# Substitutions in a minibinder against PurS

The starting design was a 69-residue minibinder that rested two strands, a loop and its first helix against bacterial PurS, a subunit of phosphoribosylformylglycinamidine synthase. All structures and binding outcomes here were computed, with none measured in an experiment.

Target sequence: MKARIFVTLKGGVLDPQGKAIHHALEGLGFGGVNDVRAGKLIELDLADGTSDEDIDAMCRKLLANTVIENYRIEKVA

Starting binder sequence: MRFEIYAFMEDKDEYILADIIDADSEEELVELLKLRFAPMIYPLGADTYEELLAYQENHDGGFIVKRID

Predicted complex (target, then binder):
């Protein structure tokens, strides 16, 4: 089975990568961009029968920093 | 070696403790930061612990690493 983990910074956390991307877009002529938030997609190839609780524990223990990040799990059949 | 990692909260205008990392060396710490805090460390362009400390003396980048042992 496969799972996709979408990890993004919580609202209010300074995103230096997002600010760098925003600045670069302005330099390329895309001045209509108001803000940029960068995140990560982690794709897992998991053994069949891996539980939802185990996937969630992977996120809380390693894949996301729950102090500054949110995550969303999307299972792919 | 033990390190505190702080991230800046723009909505509160303050740094918050985001993690505590144990590393065997300064070099290992930087590699762990590149892995775990990539969005915050890559814009700094710091490849060594000494470079990282030089950037944070001015509180640039919204990311602070502090050794606590």

Residues belong to the binder unless marked as the target's. Phe8 in strand 1 and Glu10 in the following loop formed main-chain hydrogen bonds with target Leu14 and Gly12, respectively, and both lay against target Leu14. Glu10 also made a salt bridge with target Lys19, while Met9 met target Val13 and Asp11 met target Gly12.

The backbone of Ala18, in strand 2, hydrogen-bonded to target Asn65. Ala7, Ala18, Phe37 and Met40 gathered around target Ile68. From helix 1, Pro39, Met40 and Pro43 together covered target Leu9, Pro16 and Gln17.

## Trial 1: Pro39Ala

Pro39Ala, in helix 1, scored about level with the starting design and was not kept. Proline had shared a main-chain hydrogen bond with target Gln17, whereas alanine only grazed target Pro16 and Gln17. Met9 gained contact with target Gly12. The proline ring therefore seemed dispensable.

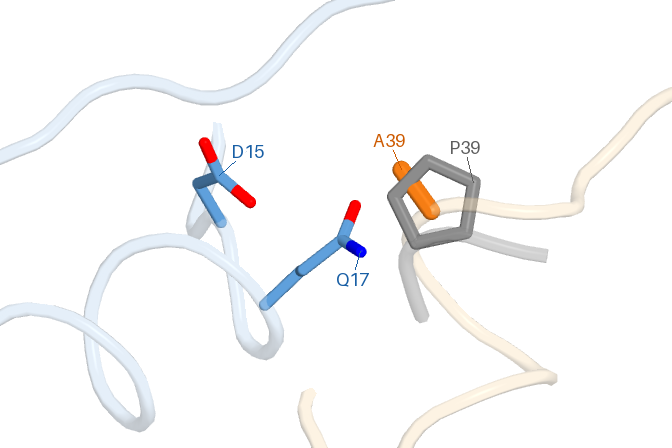
Pro39Ala near target Asp15 and Gln17, with the old side chain gray, the new one orange and target residues blue. Here and below, any dashes link polar atoms that lie close in one sampled model; a bond that most other predictions lack is treated as absent in the text.

## Trial 2: Phe8Met/Asp19Glu/Gly62Pro

Phe8Met/Asp19Glu/Gly62Pro came out ahead in the prediction and became the running best. Met8 preserved the backbone bond and packing with target Leu14. In strand 2, the longer Glu19 hydrogen-bonded to target Asn65, which aspartate had scarcely reached. Loop residue 62 went from brushing target Leu14 to resting its new ring on target Pro16.

Among other shifts, Asp11 gained a backbone bond with target Gly12, and Met40 left target Ile68. The new contacts may have helped, but no single substitution could be credited.

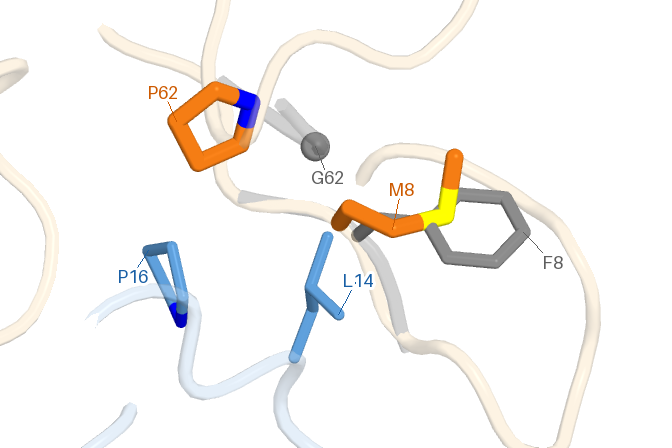
Phe8Met and Gly62Pro with target Leu14 and Pro16.

## Trial 3: Met9Ser

With Met9Ser in strand 1, predicted binding was weaker, so methionine stayed. It had lain against target Gly12 and Val13, while the serine variant could not be placed reliably. A short, polar side chain probably gave too little cover to the nonpolar valine.

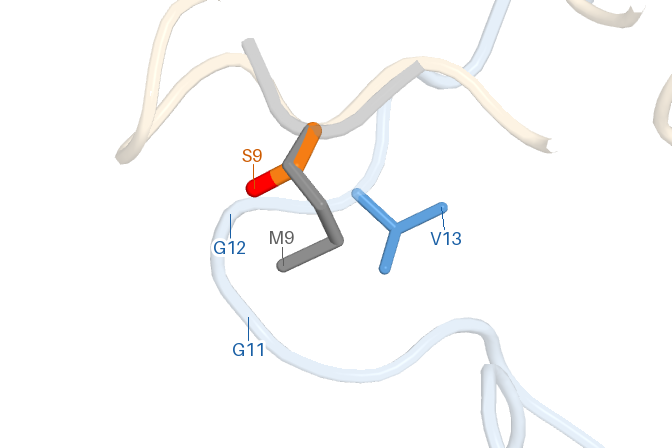
Met9Ser beside target Gly11, Gly12 and Val13.

## Trial 4: Glu10Ala/Ala18Glu/Leu35Phe

Glu10Ala/Ala18Glu/Leu35Phe scored far below the running best and was discarded. No dependable binding arrangement emerged. Alanine could not supply Glu10's salt bridge to target Lys19, and Glu18 put a charge where alanine had met the nonpolar target Ile68. Phe35 enlarged a helix 1 residue that had skimmed target Lys40 and Leu62. Any of these could have contributed.

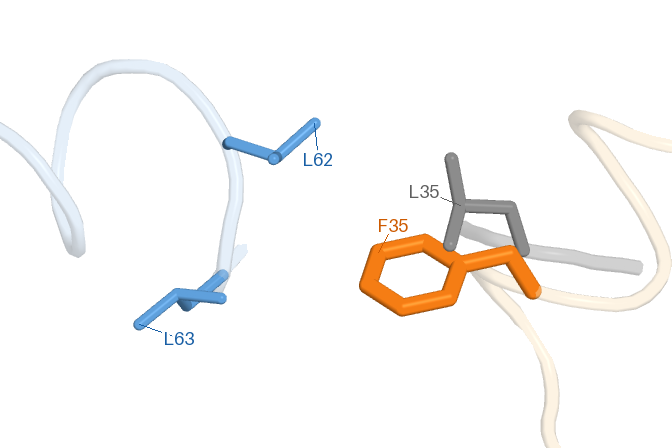
Leu35Phe near target Leu62 and Leu63, with the variant laid onto the earlier design's pose.

## Trial 5: Arg36Asp

Arg36Asp, in helix 1, left the score essentially unchanged and was not adopted. Arginine had hydrogen-bonded to the backbone of target Leu62 and leaned on target Asn65, but aspartate made no lasting contact. Nearby, Phe37 shifted from target Ile68 to target Leu62, Ile41 met target Ile68, and Met40 reached target Glu69. This repacking may have offset the loss.

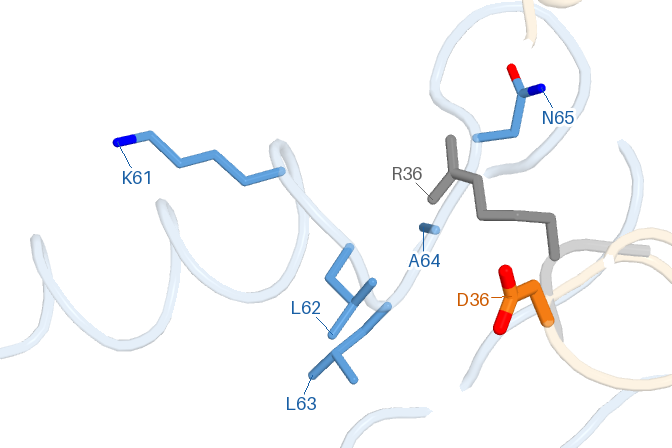
Arg36Asp alongside target residues Lys61 through Asn65.

## Trial 6: Ala18Phe

Ala18Phe was inferior by the score and was dropped. Alanine had fitted against target Ile68 while its backbone bonded to target Asn65. With phenylalanine, the binder's placement became uncertain, suggesting that strand 2 approached the target too closely to admit an aromatic ring.

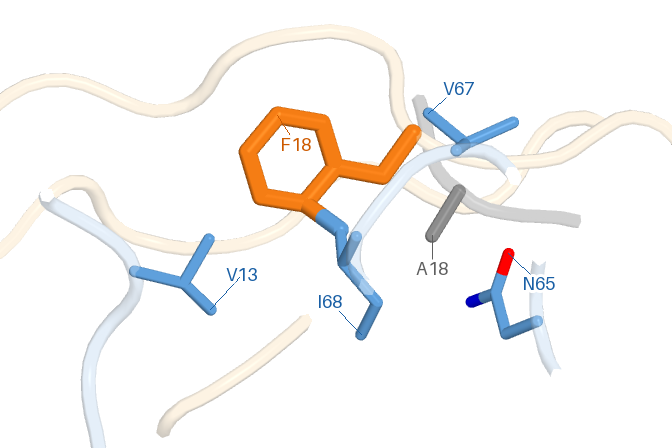
Ala18Phe among target Val13, Asn65, Val67 and Ile68.

## Trial 7: Asp11Gln

The loop substitution Asp11Gln was predicted to diminish binding, and aspartate was retained. Asp11 had touched target Gly12 and shared a backbone hydrogen bond with it, whereas the variant had no reliably modelled position. Aspartate often stabilizes tight turns, so it may have held this loop in a suitable shape.

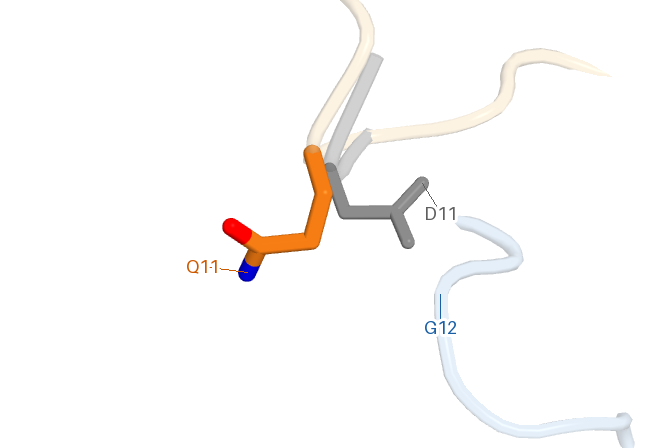
Asp11Gln next to target Gly12.

## Trial 8: Pro39Leu

Pro39Leu scored above the running best and was carried forward. Proline had contacted target Gln17 and Lys40, while leucine lay across target Leu9, Gly39 and Lys40. Met40 and Pro43 picked up target Pro16, and Arg36 bonded to the backbone of target Ala64, although Met40 lost a backbone bond with target Gln17.

Since alanine had made little difference here earlier, the gain probably came from leucine's nonpolar reach more than from removing proline.

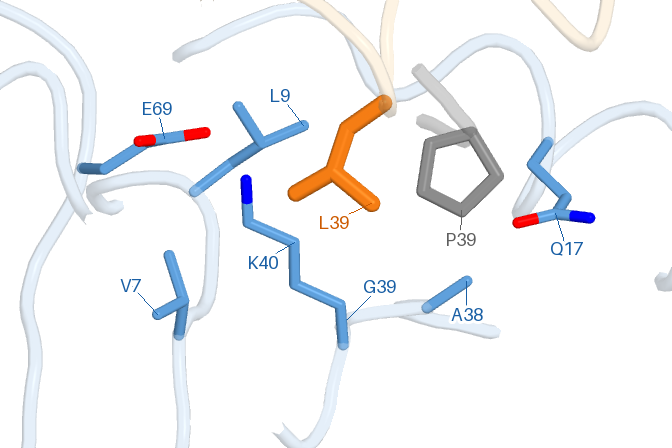
Pro39Leu with target residues including Leu9, Gln17, Gly39 and Lys40.

## Trial 9: Pro43Leu

Pro43Leu, further along helix 1, came out behind in the prediction and was set aside. Both residues contacted target Pro16 and Gln17, but in the variant Leu39 lost target Leu9 and Lys40. The larger side chain may have shifted the helix at its neighbour's expense.

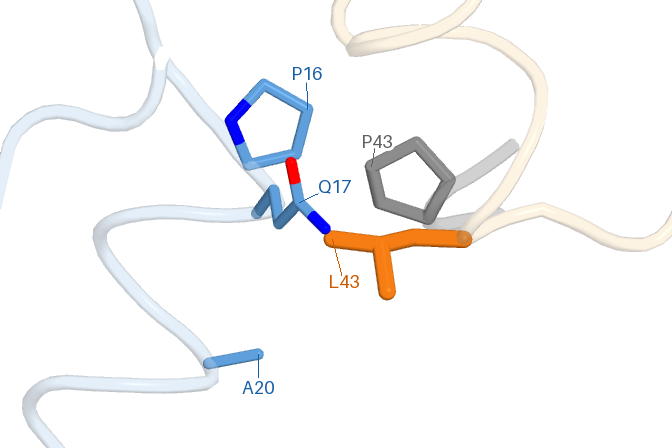
Pro43Leu facing target Pro16, Gln17 and Ala20.

## Trial 10: Met40Leu

Met40Leu was predicted to boost binding and joined the running best. Leucine kept this helix 1 position against target Leu9 and Pro16, while Leu39 added target Thr8 and Arg36 regained target Asn65. Being branched and less flexible than methionine, leucine may have seated the helix more snugly on the same nonpolar patch.

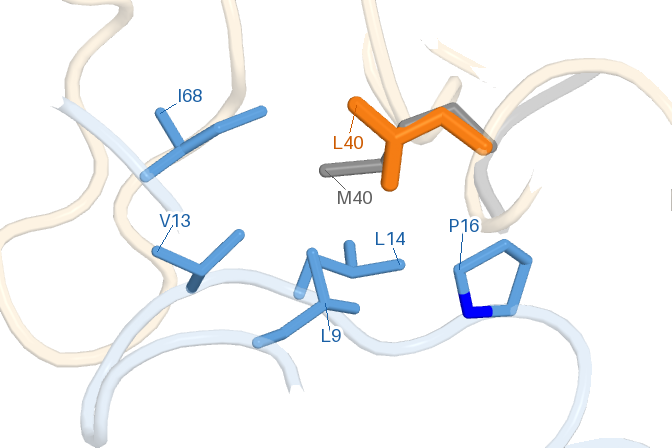
Met40Leu amid target Leu9, Val13, Leu14, Pro16 and Ile68.

## Trial 11: Pro62Ile

Pro62Ile was far inferior by the score, so proline remained. Isoleucine kept the contact with target Pro16 and added target Leu14. Glu10 even gained a salt bridge with target Arg37, although Asp11 lost target Gly12 and Arg36 lost its packing against target Asn65. These contacts did not explain so large a drop. One possibility was that proline's rigidity had supported the loop.

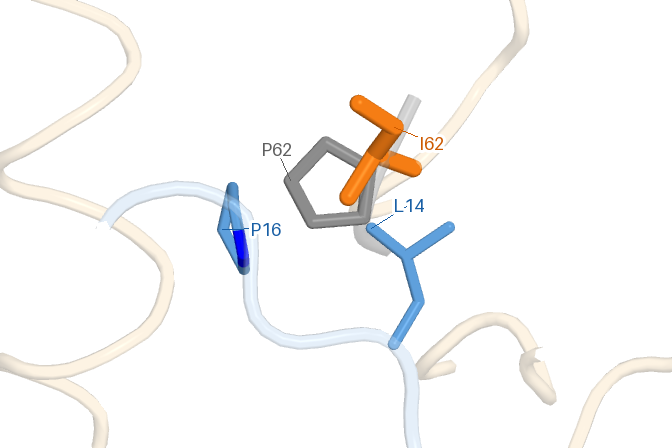
Pro62Ile beside target Leu14 and Pro16.

## Trial 12: Leu39Pro

After Leu39Pro, predicted binding was much weaker, and the reversal was rejected. Leucine had spanned target Thr8, Leu9, Gly39 and Lys40, of which proline reached only Leu9. Arg36 also slipped away from target Asn65. This supported the inference that position 39 benefited from a longer nonpolar side chain.

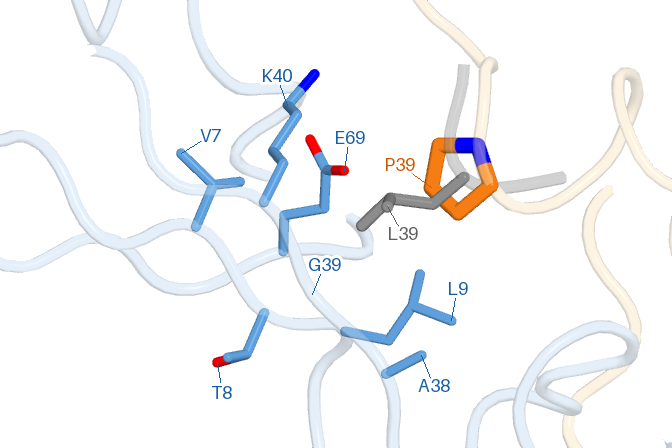
Leu39Pro with target residues including Thr8, Leu9, Gly39 and Lys40.

## Trial 13: Met8Trp

Met8Trp, in strand 1, scored below the running best and was not kept. Tryptophan preserved both the backbone hydrogen bond and the packing with target Leu14, so the contacts left the decline unexplained. Its much larger side chain found no additional partner.

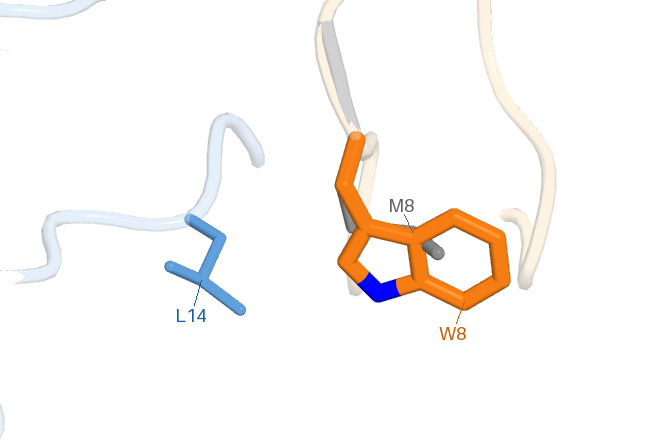
Met8Trp against target Leu14.

## Trial 14: Asp11His

Asp11His came out behind in the prediction, leaving aspartate in place. Histidine lost the contact with target Gly12 and found no stable replacement. Neighbouring Glu10 gained packing against that glycine but lost its salt bridge to target Lys19. As with glutamine, a change in loop shape was a plausible cause.

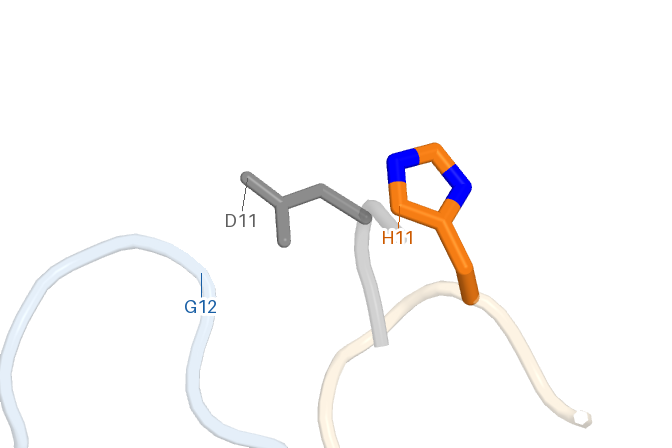
Asp11His near target Gly12.

## Trial 15: Asp11Tyr/Ile16Trp/Arg36Ile

Asp11Tyr/Ile16Trp/Arg36Ile was predicted to diminish binding greatly and was discarded. The modelled complex was too uncertain to assign contacts. Tyrosine replaced the aspartate beside target Gly12, and tryptophan enlarged a strand 2 residue at the fringe of target Val67 and Ile68. Isoleucine could not reproduce arginine's hydrogen bonds to the backbone of target Leu62 and Ala64. Earlier trials made position 11 a suspect, but the effects could not be separated.

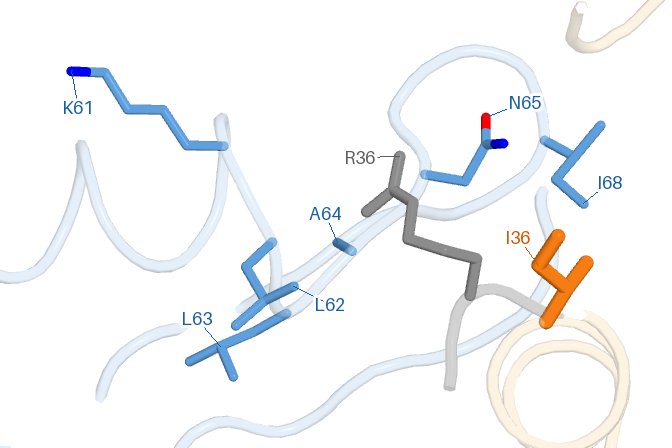
Arg36Ile near target Lys61 through Asn65 and Ile68, with the variant superimposed on the earlier design's pose.

## Trial 16: Phe63Leu

Phe63Leu, in strand 3, was superior by the score and became the running best. Neither side chain made sustained contact with the target, and the only interface change was that Leu40 lost target Pro16. The contacts did not account for the gain, which might have arisen within the binder's own fold.

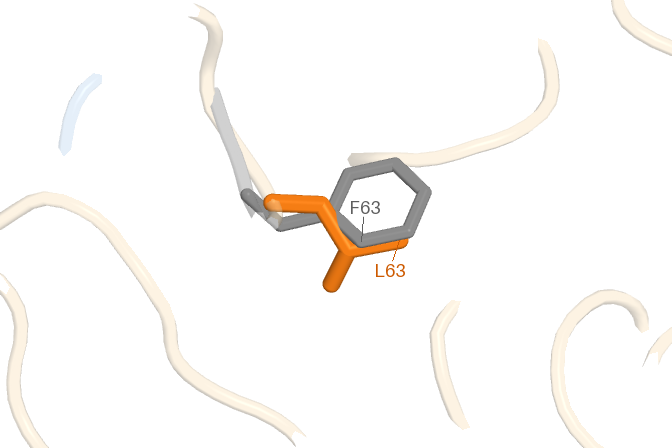
Phe63Leu, with no target residue close enough to be drawn.

## Trial 17: Arg36Lys

Arg36Lys roughly tied with the running best in the prediction, so arginine stayed. Arginine had bonded to the backbone of target Leu62 and Ala64 and lain against target Asn65, while lysine merely brushed target Leu62. Ala18 regained contact with target Ile68. Together with the aspartate trial, this suggested that neither arginine's hydrogen bonds nor its charge was essential.

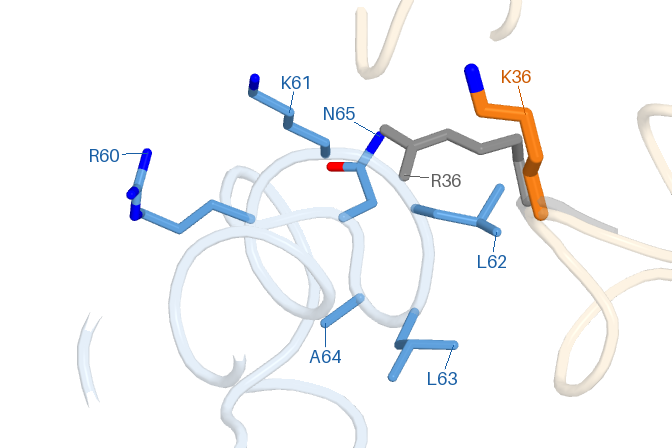
Arg36Lys alongside target residues Arg60 through Asn65.

## Trial 18: Leu53Ile

Leu53Ile, in helix 2, made no appreciable difference to the score and was not carried forward. Neither residue engaged the target consistently. An exchange of similar nonpolar side chains away from the interface was apparently tolerated.

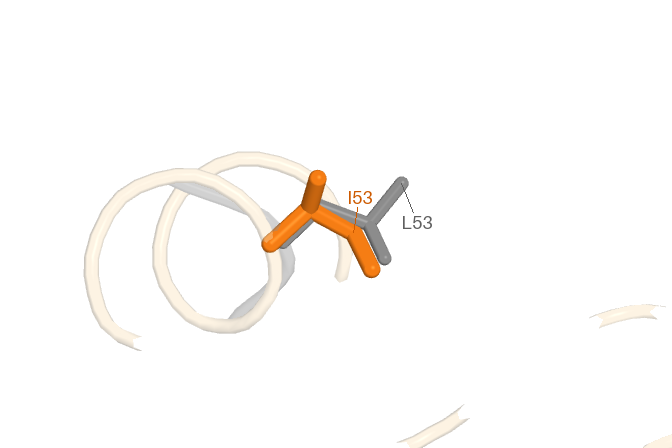
Leu53Ile, with no target residue near enough to appear.

## Trial 19: Ala18Ile

Ala18Ile scored far below the running best, and alanine was retained. Isoleucine kept the backbone bond to target Asn65 and added contacts with target Val67 and Ile68, while Pro62 reached target Leu14. However, Met9 lost target Gly12, and Arg36 lost its bond to target Ala64. As with phenylalanine, extra bulk here probably disturbed the fit of the surrounding interface.

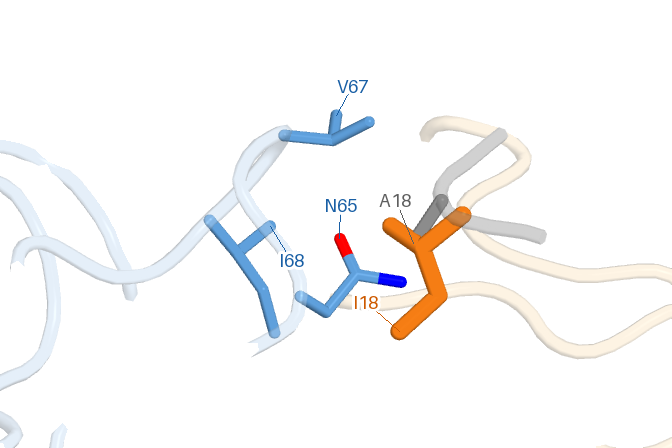
Ala18Ile with target Asn65, Val67 and Ile68.

## The final design

The overall best design emerged from trial 16 and carried Phe8Met/Asp19Glu/Pro39Leu/Met40Leu/Gly62Pro/Phe63Leu. Its predicted binding was much stronger than that of the starting design, and its interface was modelled with confidence.

Final binder sequence: MRFEIYAMMEDKDEYILAEIIDADSEEELVELLKLRFALLIYPLGADTYEELLAYQENHDGPLIVKRID

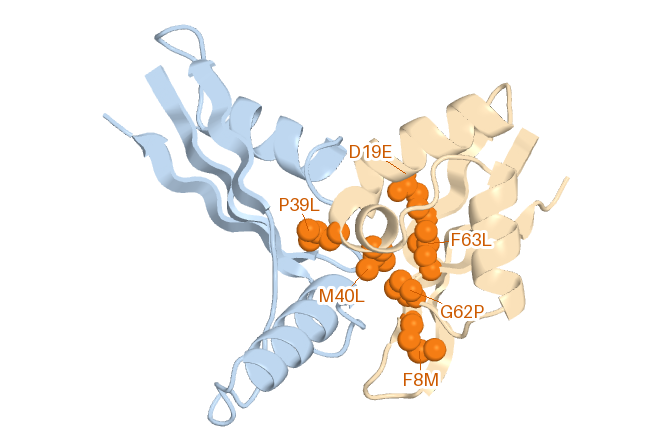
The whole final complex, with the target pale blue, the binder pale orange and side chains that differ from the start as orange spheres.

## What this target wants from a binder

Along target Gly12 to Leu14, the predictions favored main-chain hydrogen bonds from binder positions 8, 10 and 11. These were accompanied by a long nonpolar Met9 against target Val13 and an acidic Glu10 paired with target Lys19. Aspartate was preferred to glutamine or histidine at 11, and methionine to tryptophan at 8.

On helix 1, the predictions favored leucine at both 39 and 40. Each met target Leu9, and in the final design Leu39 also reached target Val7, Thr8, Gly39 and Lys40. Around target Pro16, compact prolines at 43 and 62 scored above the larger aliphatic replacements tried.

Near target Asn65, the favored arrangement was a small Ala18 bonding through its backbone, with Ala7 and Phe37 covering nearby target Ile68. Glu19 added a hydrogen bond to target Asn65, though it was never tested alone. Position 36 tolerated either charge, and leucine was preferred at 63 despite having no steady partner on the target.

The predictions argued against bulk at 18, a short polar residue at 9, a return to proline at 39, and the tested replacements of Asp11, Pro43 and Pro62. Added contacts alone were a poor guide, since isoleucine at either 18 or 62 touched more of the target yet gave much weaker predicted binding.